Scientist: What surface of the target does the binder cover?

Colleague: A patch of helices and adjoining loops on a dipeptidase from Bacteroidales. Every structure and binding effect here is inferred by computation rather than measured.

Scientist: The target sequence is: LCHNGSNDICDSARGDAEWGGLSPFGKEVVAEMNRLGILVDVSHAAESTFYDALEISTQPIIASHSSARALCNHPRNLTDDQLKALAEKQGVVQVCLYKGFINEDAEKASLTDAIRHINHIADLIGINHVGIGSDFDGDGELIGCRASNELINITLRLLKDGYKENDIAKIWGGNLLRIMSRVQSAYNG

The starting nanobody is: QVQLVESGGGSVQAGGSLRLSCAASGNIDDLYVVGWFRQGPGKEREGVASINVARGSTYYTDSVKGRFTISQDNAKNTIYLQMNSLKPEDTAMYFCAGKGELGGLPDRPENYDYWGRGTQVTVSS

Co-folded model of the target and the binder:
Amino acid sequence: LCHNGSNDICDSARGDAEWGGLSPFGKEVVAEMNRLGILVDVSHAAESTFYDALEISTQPIIASHSSARALCNHPRNLTDDQLKALAEKQGVVQVCLYKGFINEDAEKASLTDAIRHINHIADLIGINHVGIGSDFDGDGELIGCRASNELINITLRLLKDGYKENDIAKIWGGNLLRIMSRVQSAYNG
Amino acid sequence: QVQLVESGGGSVQAGGSLRLSCAASGNIDDLYVVGWFRQGPGKEREGVASINVARGSTYYTDSVKGRFTISQDNAKNTIYLQMNSLKPEDTAMYFCAGKGELGGLPDRPENYDYWGRGTQVTVSS
Repeated sequence: LCHNGSNDICDSARGDAEWGGLSPFGKEVVAEMNRLGILVDVSHAAESTFYDALEISTQPIIASHSSARALCNHPRNLTDDQLKALAEKQGVVQVCLYKGFINEDAEKASLTDAIRHINHIADLIGINHVGIGSDFDGDGELIGCRASNELINITLRLLKDGYKENDIAKIWGGNLLRIMSRVQSAYNG
Repeated sequence: QVQLVESGGGSVQAGGSLRLSCAASGNIDDLYVVGWFRQGPGKEREGVASINVARGSTYYTDSVKGRFTISQDNAKNTIYLQMNSLKPEDTAMYFCAGKGELGGLPDRPENYDYWGRGTQVTVSS
């Protein structure tokens, strides 16, 4: 819906508030996205825009690259209340692996921190609503997972933490595919 | 199947303490989360606390944070709820519940597969 600043559609997480959430045009955009089978993504959105999108959308929405604010207090991350609201509307949060969103001291960000965010969200709202977003493009160095070829380390840590294969499949993409399919079928139905 | 048996309920004066136990038996390897729920007179059943049995991570409803502690003893397959600084509004039937699958919100009773029969806690003023 937006990126690092407010626009004609909505307020962003980092920009000055202009609309207090979705603009009147922004509400029309969300409704049209639902009609066209386009998945609504709120990862850059202000908290007010997030709740407006949940209210207006007749389909599940996604936060494609946001992490838990309870563990890392950043405006791009979702509060526990936002996470619960997202799940009640059958949405998915894709945990962002960017070091600045997973540890308040970004230089200490590690694979363990990324797993803590996944565990927090799964424990709070259930396995059907959590995935992994954003890869290591650009800035994705974590202690214990420095490159994309070490992504197996995430799966190994999830196994150690008690997730089953089906749970891990949901985290690695099954939940995203589920909501994409549901949103897209609304256009045909 | 999993069986859950609560114990430790009773009557106590306000400010007092009780420790509830939930003994699990049967196919206990099927459990992902154990939770405590309560139902007061004329109220809906509500979540109190829960614990992920593999990781030990915990949840508490706001009204009990700082007063109640959930813990586990894997050697005895038992989950405890230590209830301190009890108030009359804590009076309720307390139930132990188990989740056999990951899915749904963990503080909702409808997402739990196994239930104990309950143990009464009464806090007098």

Numbering is sequential along each chain, with no antibody scheme. What does R108P do in the binder's CDR3?

Colleague: The starting design cannot be placed reliably on the target, so Arg108 has no assignable contacts. With proline, predicted affinity increases greatly, and this variant becomes the baseline. Pro108 makes no consistent target contact, so it may help by restricting the loop's shape.

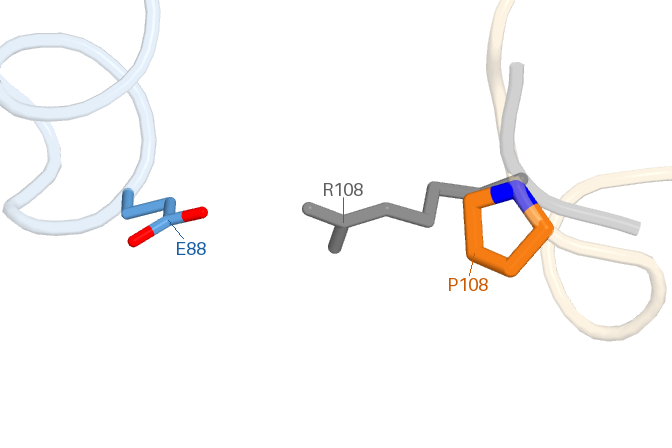
R108P near target Glu88, with the old side chain gray, the new one orange and target residues blue. Throughout, dashed lines are the polar contacts of just the one model drawn; the text follows the consensus of the predictions, so the two can differ.

Scientist: And L105I, also in CDR3?

Colleague: Leu105 rests against target Asp123, and their backbones share a hydrogen bond. Computed binding goes down sharply, and no reliable placement remains. Isoleucine branches next to the backbone, which may disturb that pairing. Leucine stays.

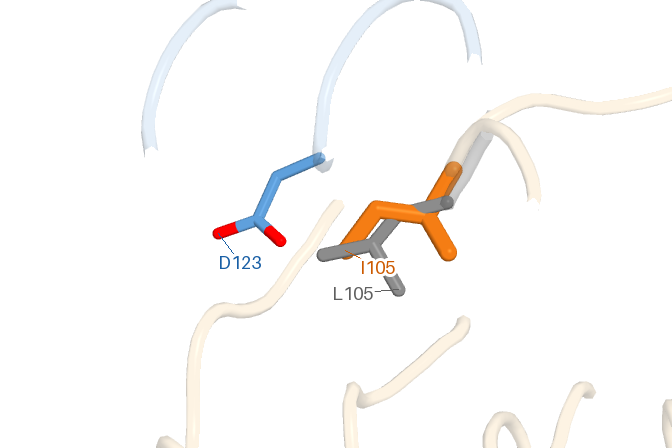
L105I beside target Asp123.

Scientist: What about R55M in CDR2?

Colleague: Arg55 forms a salt bridge with target Asp123, hydrogen-bonds to Tyr163, and lies against Asn119, Asp161 and Tyr163. The variant is predicted to bind far more weakly, with no dependable position, and is dropped. Methionine is long but uncharged, so the missing polar bonds probably matter.

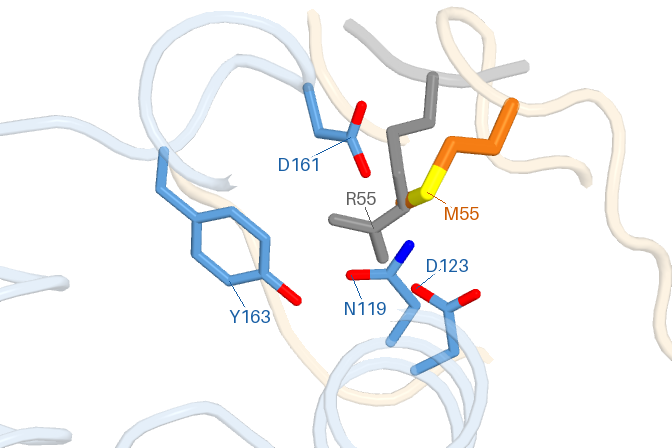
R55M with target Asn119, Asp123, Asp161 and Tyr163.

Scientist: What if R55Q puts glutamine among those same partners?

Colleague: The modelled interaction gets much weaker, and the placement is again uncertain. Glutamine can hydrogen-bond, but apparently cannot replace arginine's reach and charge. The baseline keeps Arg55.

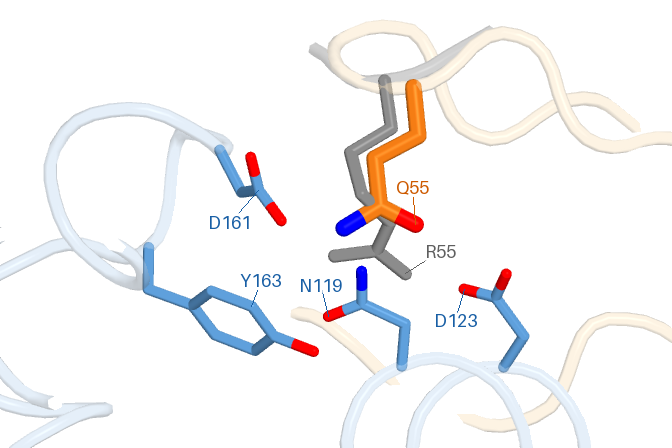
R55Q with target Asn119, Asp123, Asp161 and Tyr163.

Scientist: How do S57T and P106Q fare together?

Colleague: In CDR2, Ser57 hydrogen-bonds to target Asp123; in CDR3, Pro106 touches target Leu124. Predicted affinity increases, and both substitutions join the baseline. Thr57 keeps the bond and also presses against Asp123, while Gln106 hydrogen-bonds to target Lys84. Binder Asn52 gains a hydrogen bond to Asp123, and binder Glu101 now touches target Ile127. This variant alone cannot divide the credit.

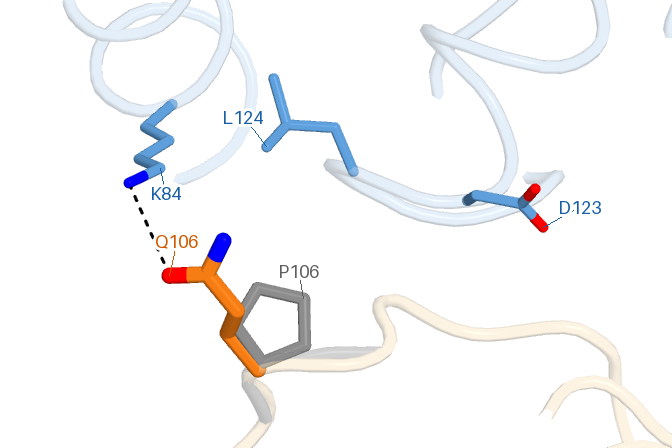
P106Q with target Lys84, Asp123 and Leu124.

Scientist: What happens with E101V in CDR3?

Colleague: Besides touching target Ile127, Glu101 hydrogen-bonds to Asn128 and forms a salt bridge with Lys170. Computed binding goes down, so glutamate remains. Valine holds no lasting contact, and binder Asp29 loses its backbone hydrogen bond to target Lys164. A short, nonpolar side chain seems poorly suited to these polar partners.

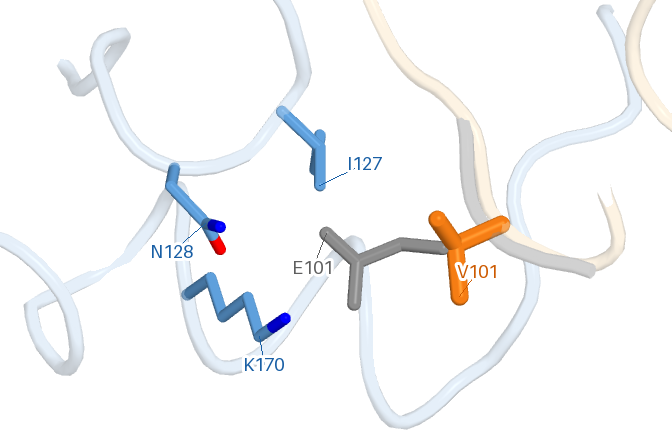
E101V with target Ile127, Asn128 and Lys170.

Scientist: And L105I on the present baseline?

Colleague: Leu105 still has its backbone bond and close fit with target Asp123. Predicted affinity decreases, and the substitution is discarded. Isoleucine keeps the bond but loses the packing, suggesting that shape matters even between isomers.

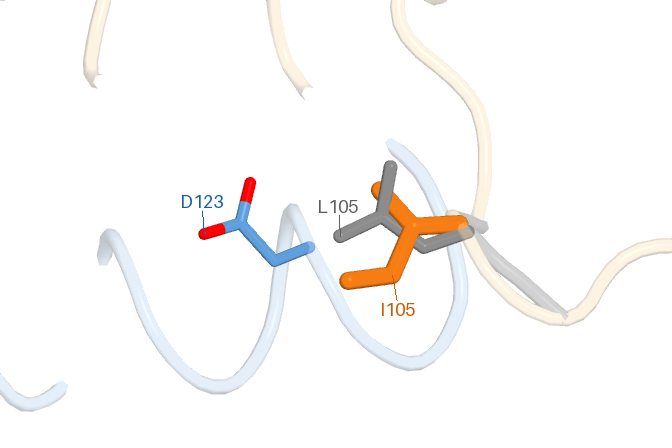
L105I beside target Asp123.

Scientist: What does K99Q do?

Colleague: Lys99, in CDR3, has no persistent target contact. The modelled interaction gets stronger, and Gln99 is carried forward. It has no such contact either, so the contacts do not explain the gain.

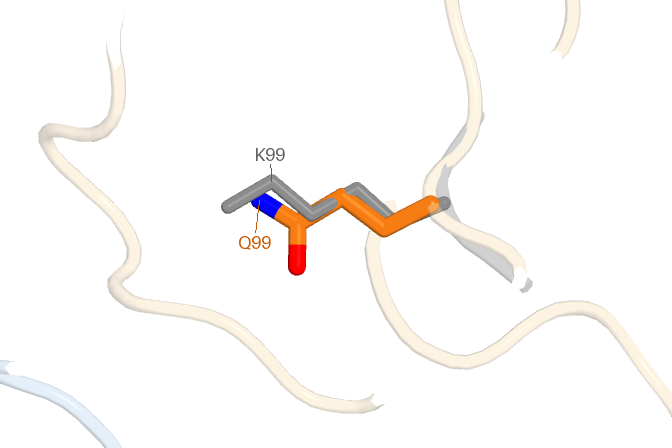
K99Q, with no target residue close enough to draw.

Scientist: How about R55K?

Colleague: Arg55 still pairs with target Asp123, bonds to Tyr163 and touches Asn119 and Asp161. Computed binding goes down steeply, leaving the baseline unchanged. Lysine retains only the salt bridge. Binder Asn52 and Thr57 lose their hydrogen bonds to Asp123, and binder Glu101 loses its packing against target Ile127. Charge alone appears insufficient: arginine's flat guanidinium group can engage several partners and may organize the surrounding network.

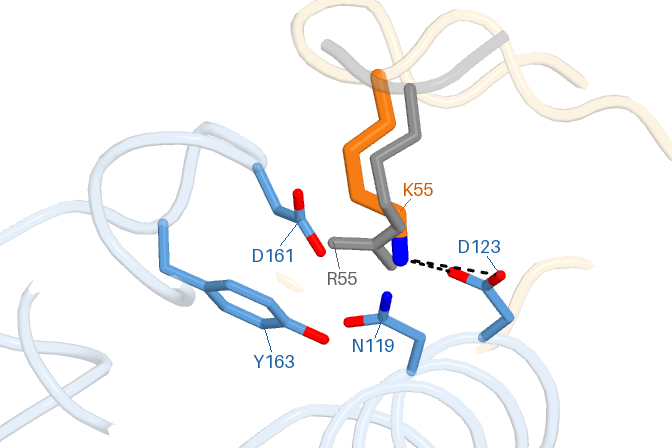
R55K with target Asn119, Asp123, Asp161 and Tyr163.

Scientist: And L105R, where leucine lies against target Asp123, bonded backbone to backbone?

Colleague: That variant is predicted to bind much more weakly and is set aside. The backbone bond survives, but neither Arg105 nor binder Thr57 fits closely against Asp123, and no salt bridge appears. As with isoleucine, losing leucine's fit is a plausible cause. A nearby opposite charge does not guarantee pairing.

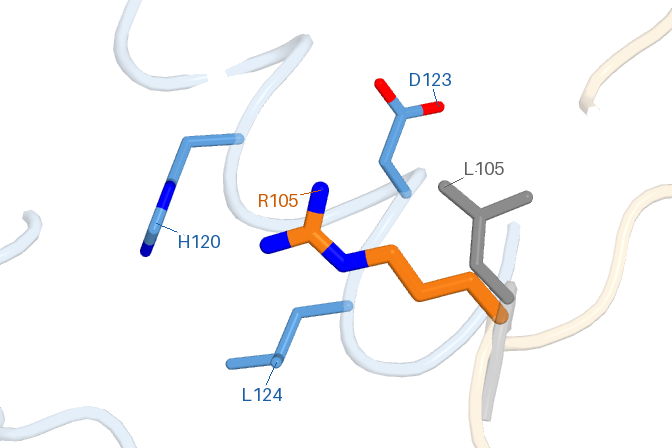
L105R with target His120, Asp123 and Leu124.

Scientist: What about D107V in CDR3?

Colleague: Asp107 has no regular partner on the target. Computed binding goes up, and valine enters the baseline. Val107 has no partner either, but binder Tyr32 now lies against target Asp167, and binder Leu102 shifts its packing from target Ile127 to Ala122. Binder Thr57 keeps only its hydrogen bond to target Asp123. The benefit may come indirectly, through a rearranged loop.

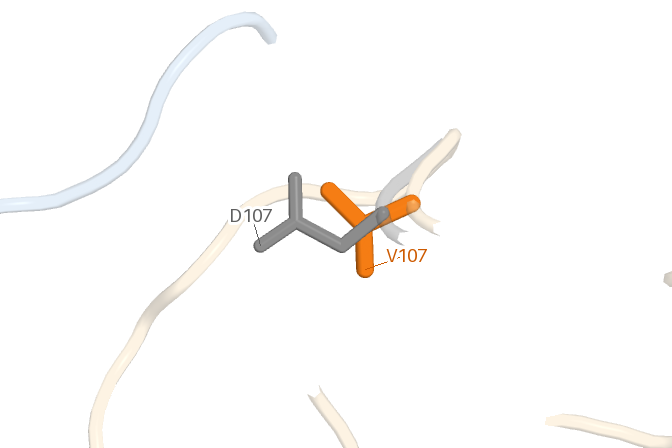
D107V, with no target residue close enough to draw.

Scientist: What does L102M do in that loop?

Colleague: Leu102 touches target Ala122 and shares a backbone hydrogen bond with Ile127. The modelled interaction gets weaker, so leucine is retained. Methionine keeps the bond but trades Ala122 for packing against target Asp123 and Ile127, while binder Thr57 settles against Asp123 again. The fit at Ala122 may matter more than those added contacts.

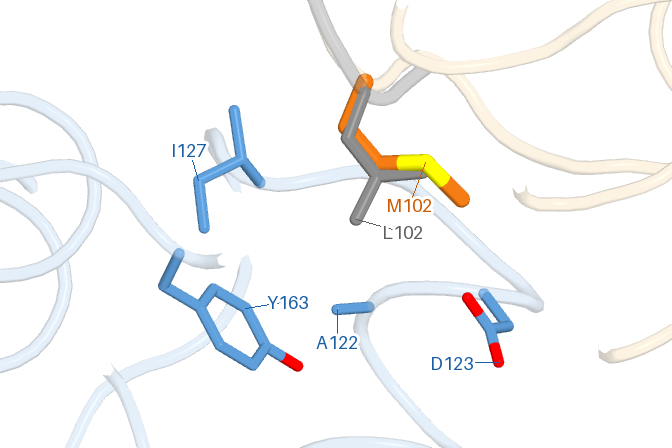
L102M with target Ala122, Asp123, Ile127 and Tyr163.

Scientist: And G104N, further along CDR3?

Colleague: Gly104 only grazes target Ala122, Asp123, Leu124 and Gly126. Predicted affinity decreases greatly, and glycine stays. Asparagine merely brushes target Asp123 through Gly126, and binder Thr57 regains its packing against Asp123. These contacts explain little; perhaps the loop needs glycine's small size or backbone freedom.

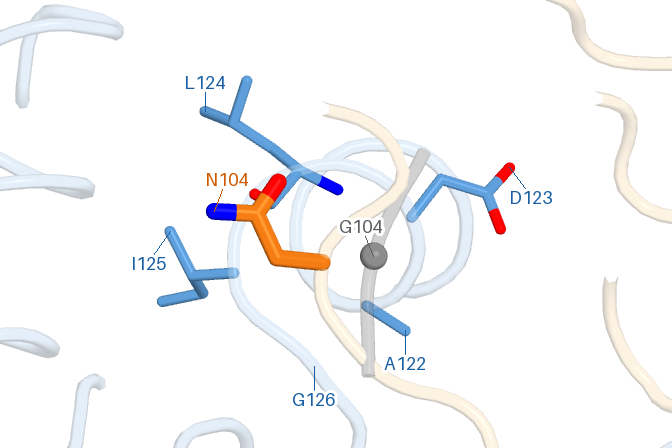
G104N with target Ala122, Asp123, Leu124, Ile125 and Gly126.

Scientist: How does R55L fare?

Colleague: Arg55 now has its earlier contacts plus a hydrogen bond to the backbone of target Asp161. With leucine, the nanobody is predicted to bind far more weakly, so the baseline stands. Leu55 touches target Asn119 and Asp161 but makes none of the polar bonds. This position seems to need packing, charge and hydrogen bonding together.

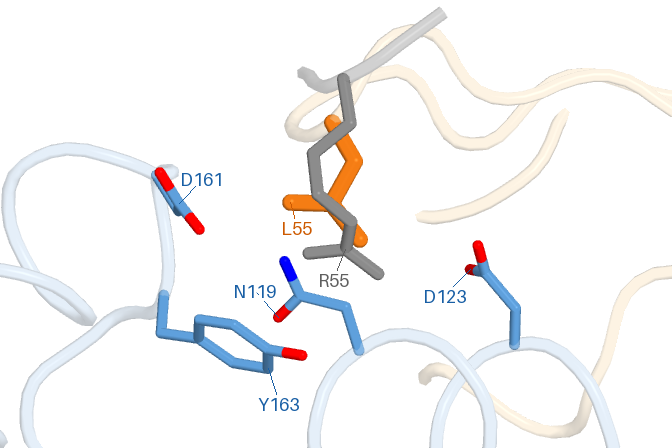
R55L with target Asn119, Asp123, Asp161 and Tyr163.

Scientist: What about Q106P, restoring the original proline?

Colleague: Gln106 hydrogen-bonds to target Lys84. Computed binding goes down markedly, and glutamine is kept. Proline finds no stable contact, and binder Arg55 loses its hydrogen bond to target Tyr163. This isolates a contribution from Gln106, plausibly through its bond or the loop's shape, while that of Thr57 remains unknown.

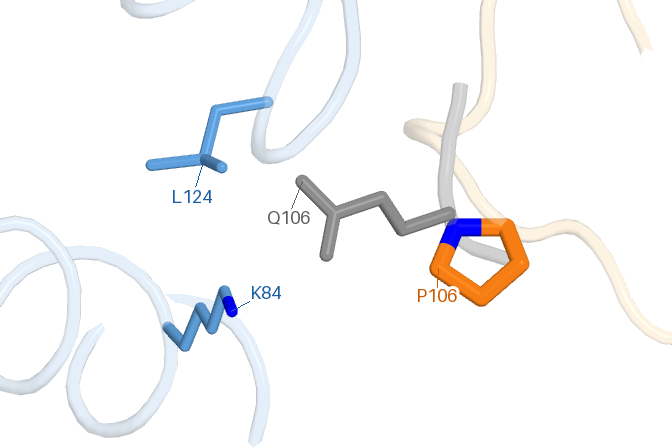
Q106P with target Lys84 and Leu124.

Scientist: Which design is best overall?

Colleague: The one carrying S57T, K99Q, P106Q, D107V and R108P. It is predicted to bind far more tightly than the start, with a confidently modelled interface. Its sequence is: QVQLVESGGGSVQAGGSLRLSCAASGNIDDLYVVGWFRQGPGKEREGVASINVARGTTYYTDSVKGRFTISQDNAKNTIYLQMNSLKPEDTAMYFCAGQGELGGLQVPPENYDYWGRGTQVTVSS

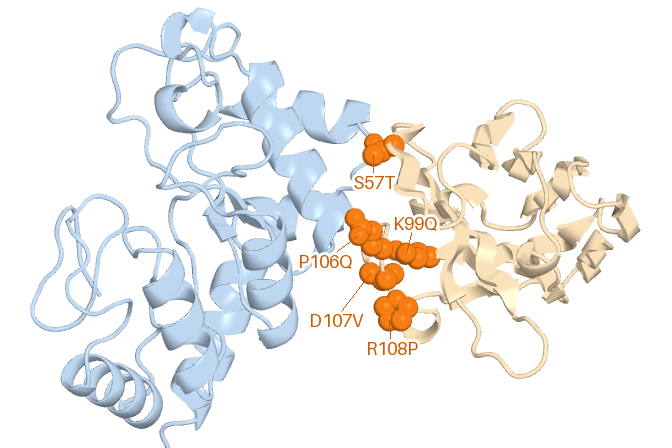
The final complex, with the target pale blue, the binder pale orange and side chains that differ from the start as orange spheres.

Scientist: So what does this target want from a binder?

Colleague: The predictions favor surrounding target Asp123 with the binder's Arg55 salt bridge, hydrogen bonds from Asn52 and Thr57, and the backbone and side chain of Leu105. In CDR3, they favor acidic Glu101 facing target Asn128 and Lys170, Leu102 against target Ala122, and polar Gln106 reaching target Lys84. In CDR1, Asp29 and Asp30 engage target Lys164, and Tyr32 meets Lys164 and Asp167, though no variant tests these positions.

Away from direct contact, they favor binder Gln99, Val107 and Pro108, uncharged residues that may shape the loop. They disfavor replacing the binder's Arg55, even with lysine, exchanging either interface leucine for a lookalike, making position 101 small and nonpolar, enlarging Gly104, or returning proline to position 106.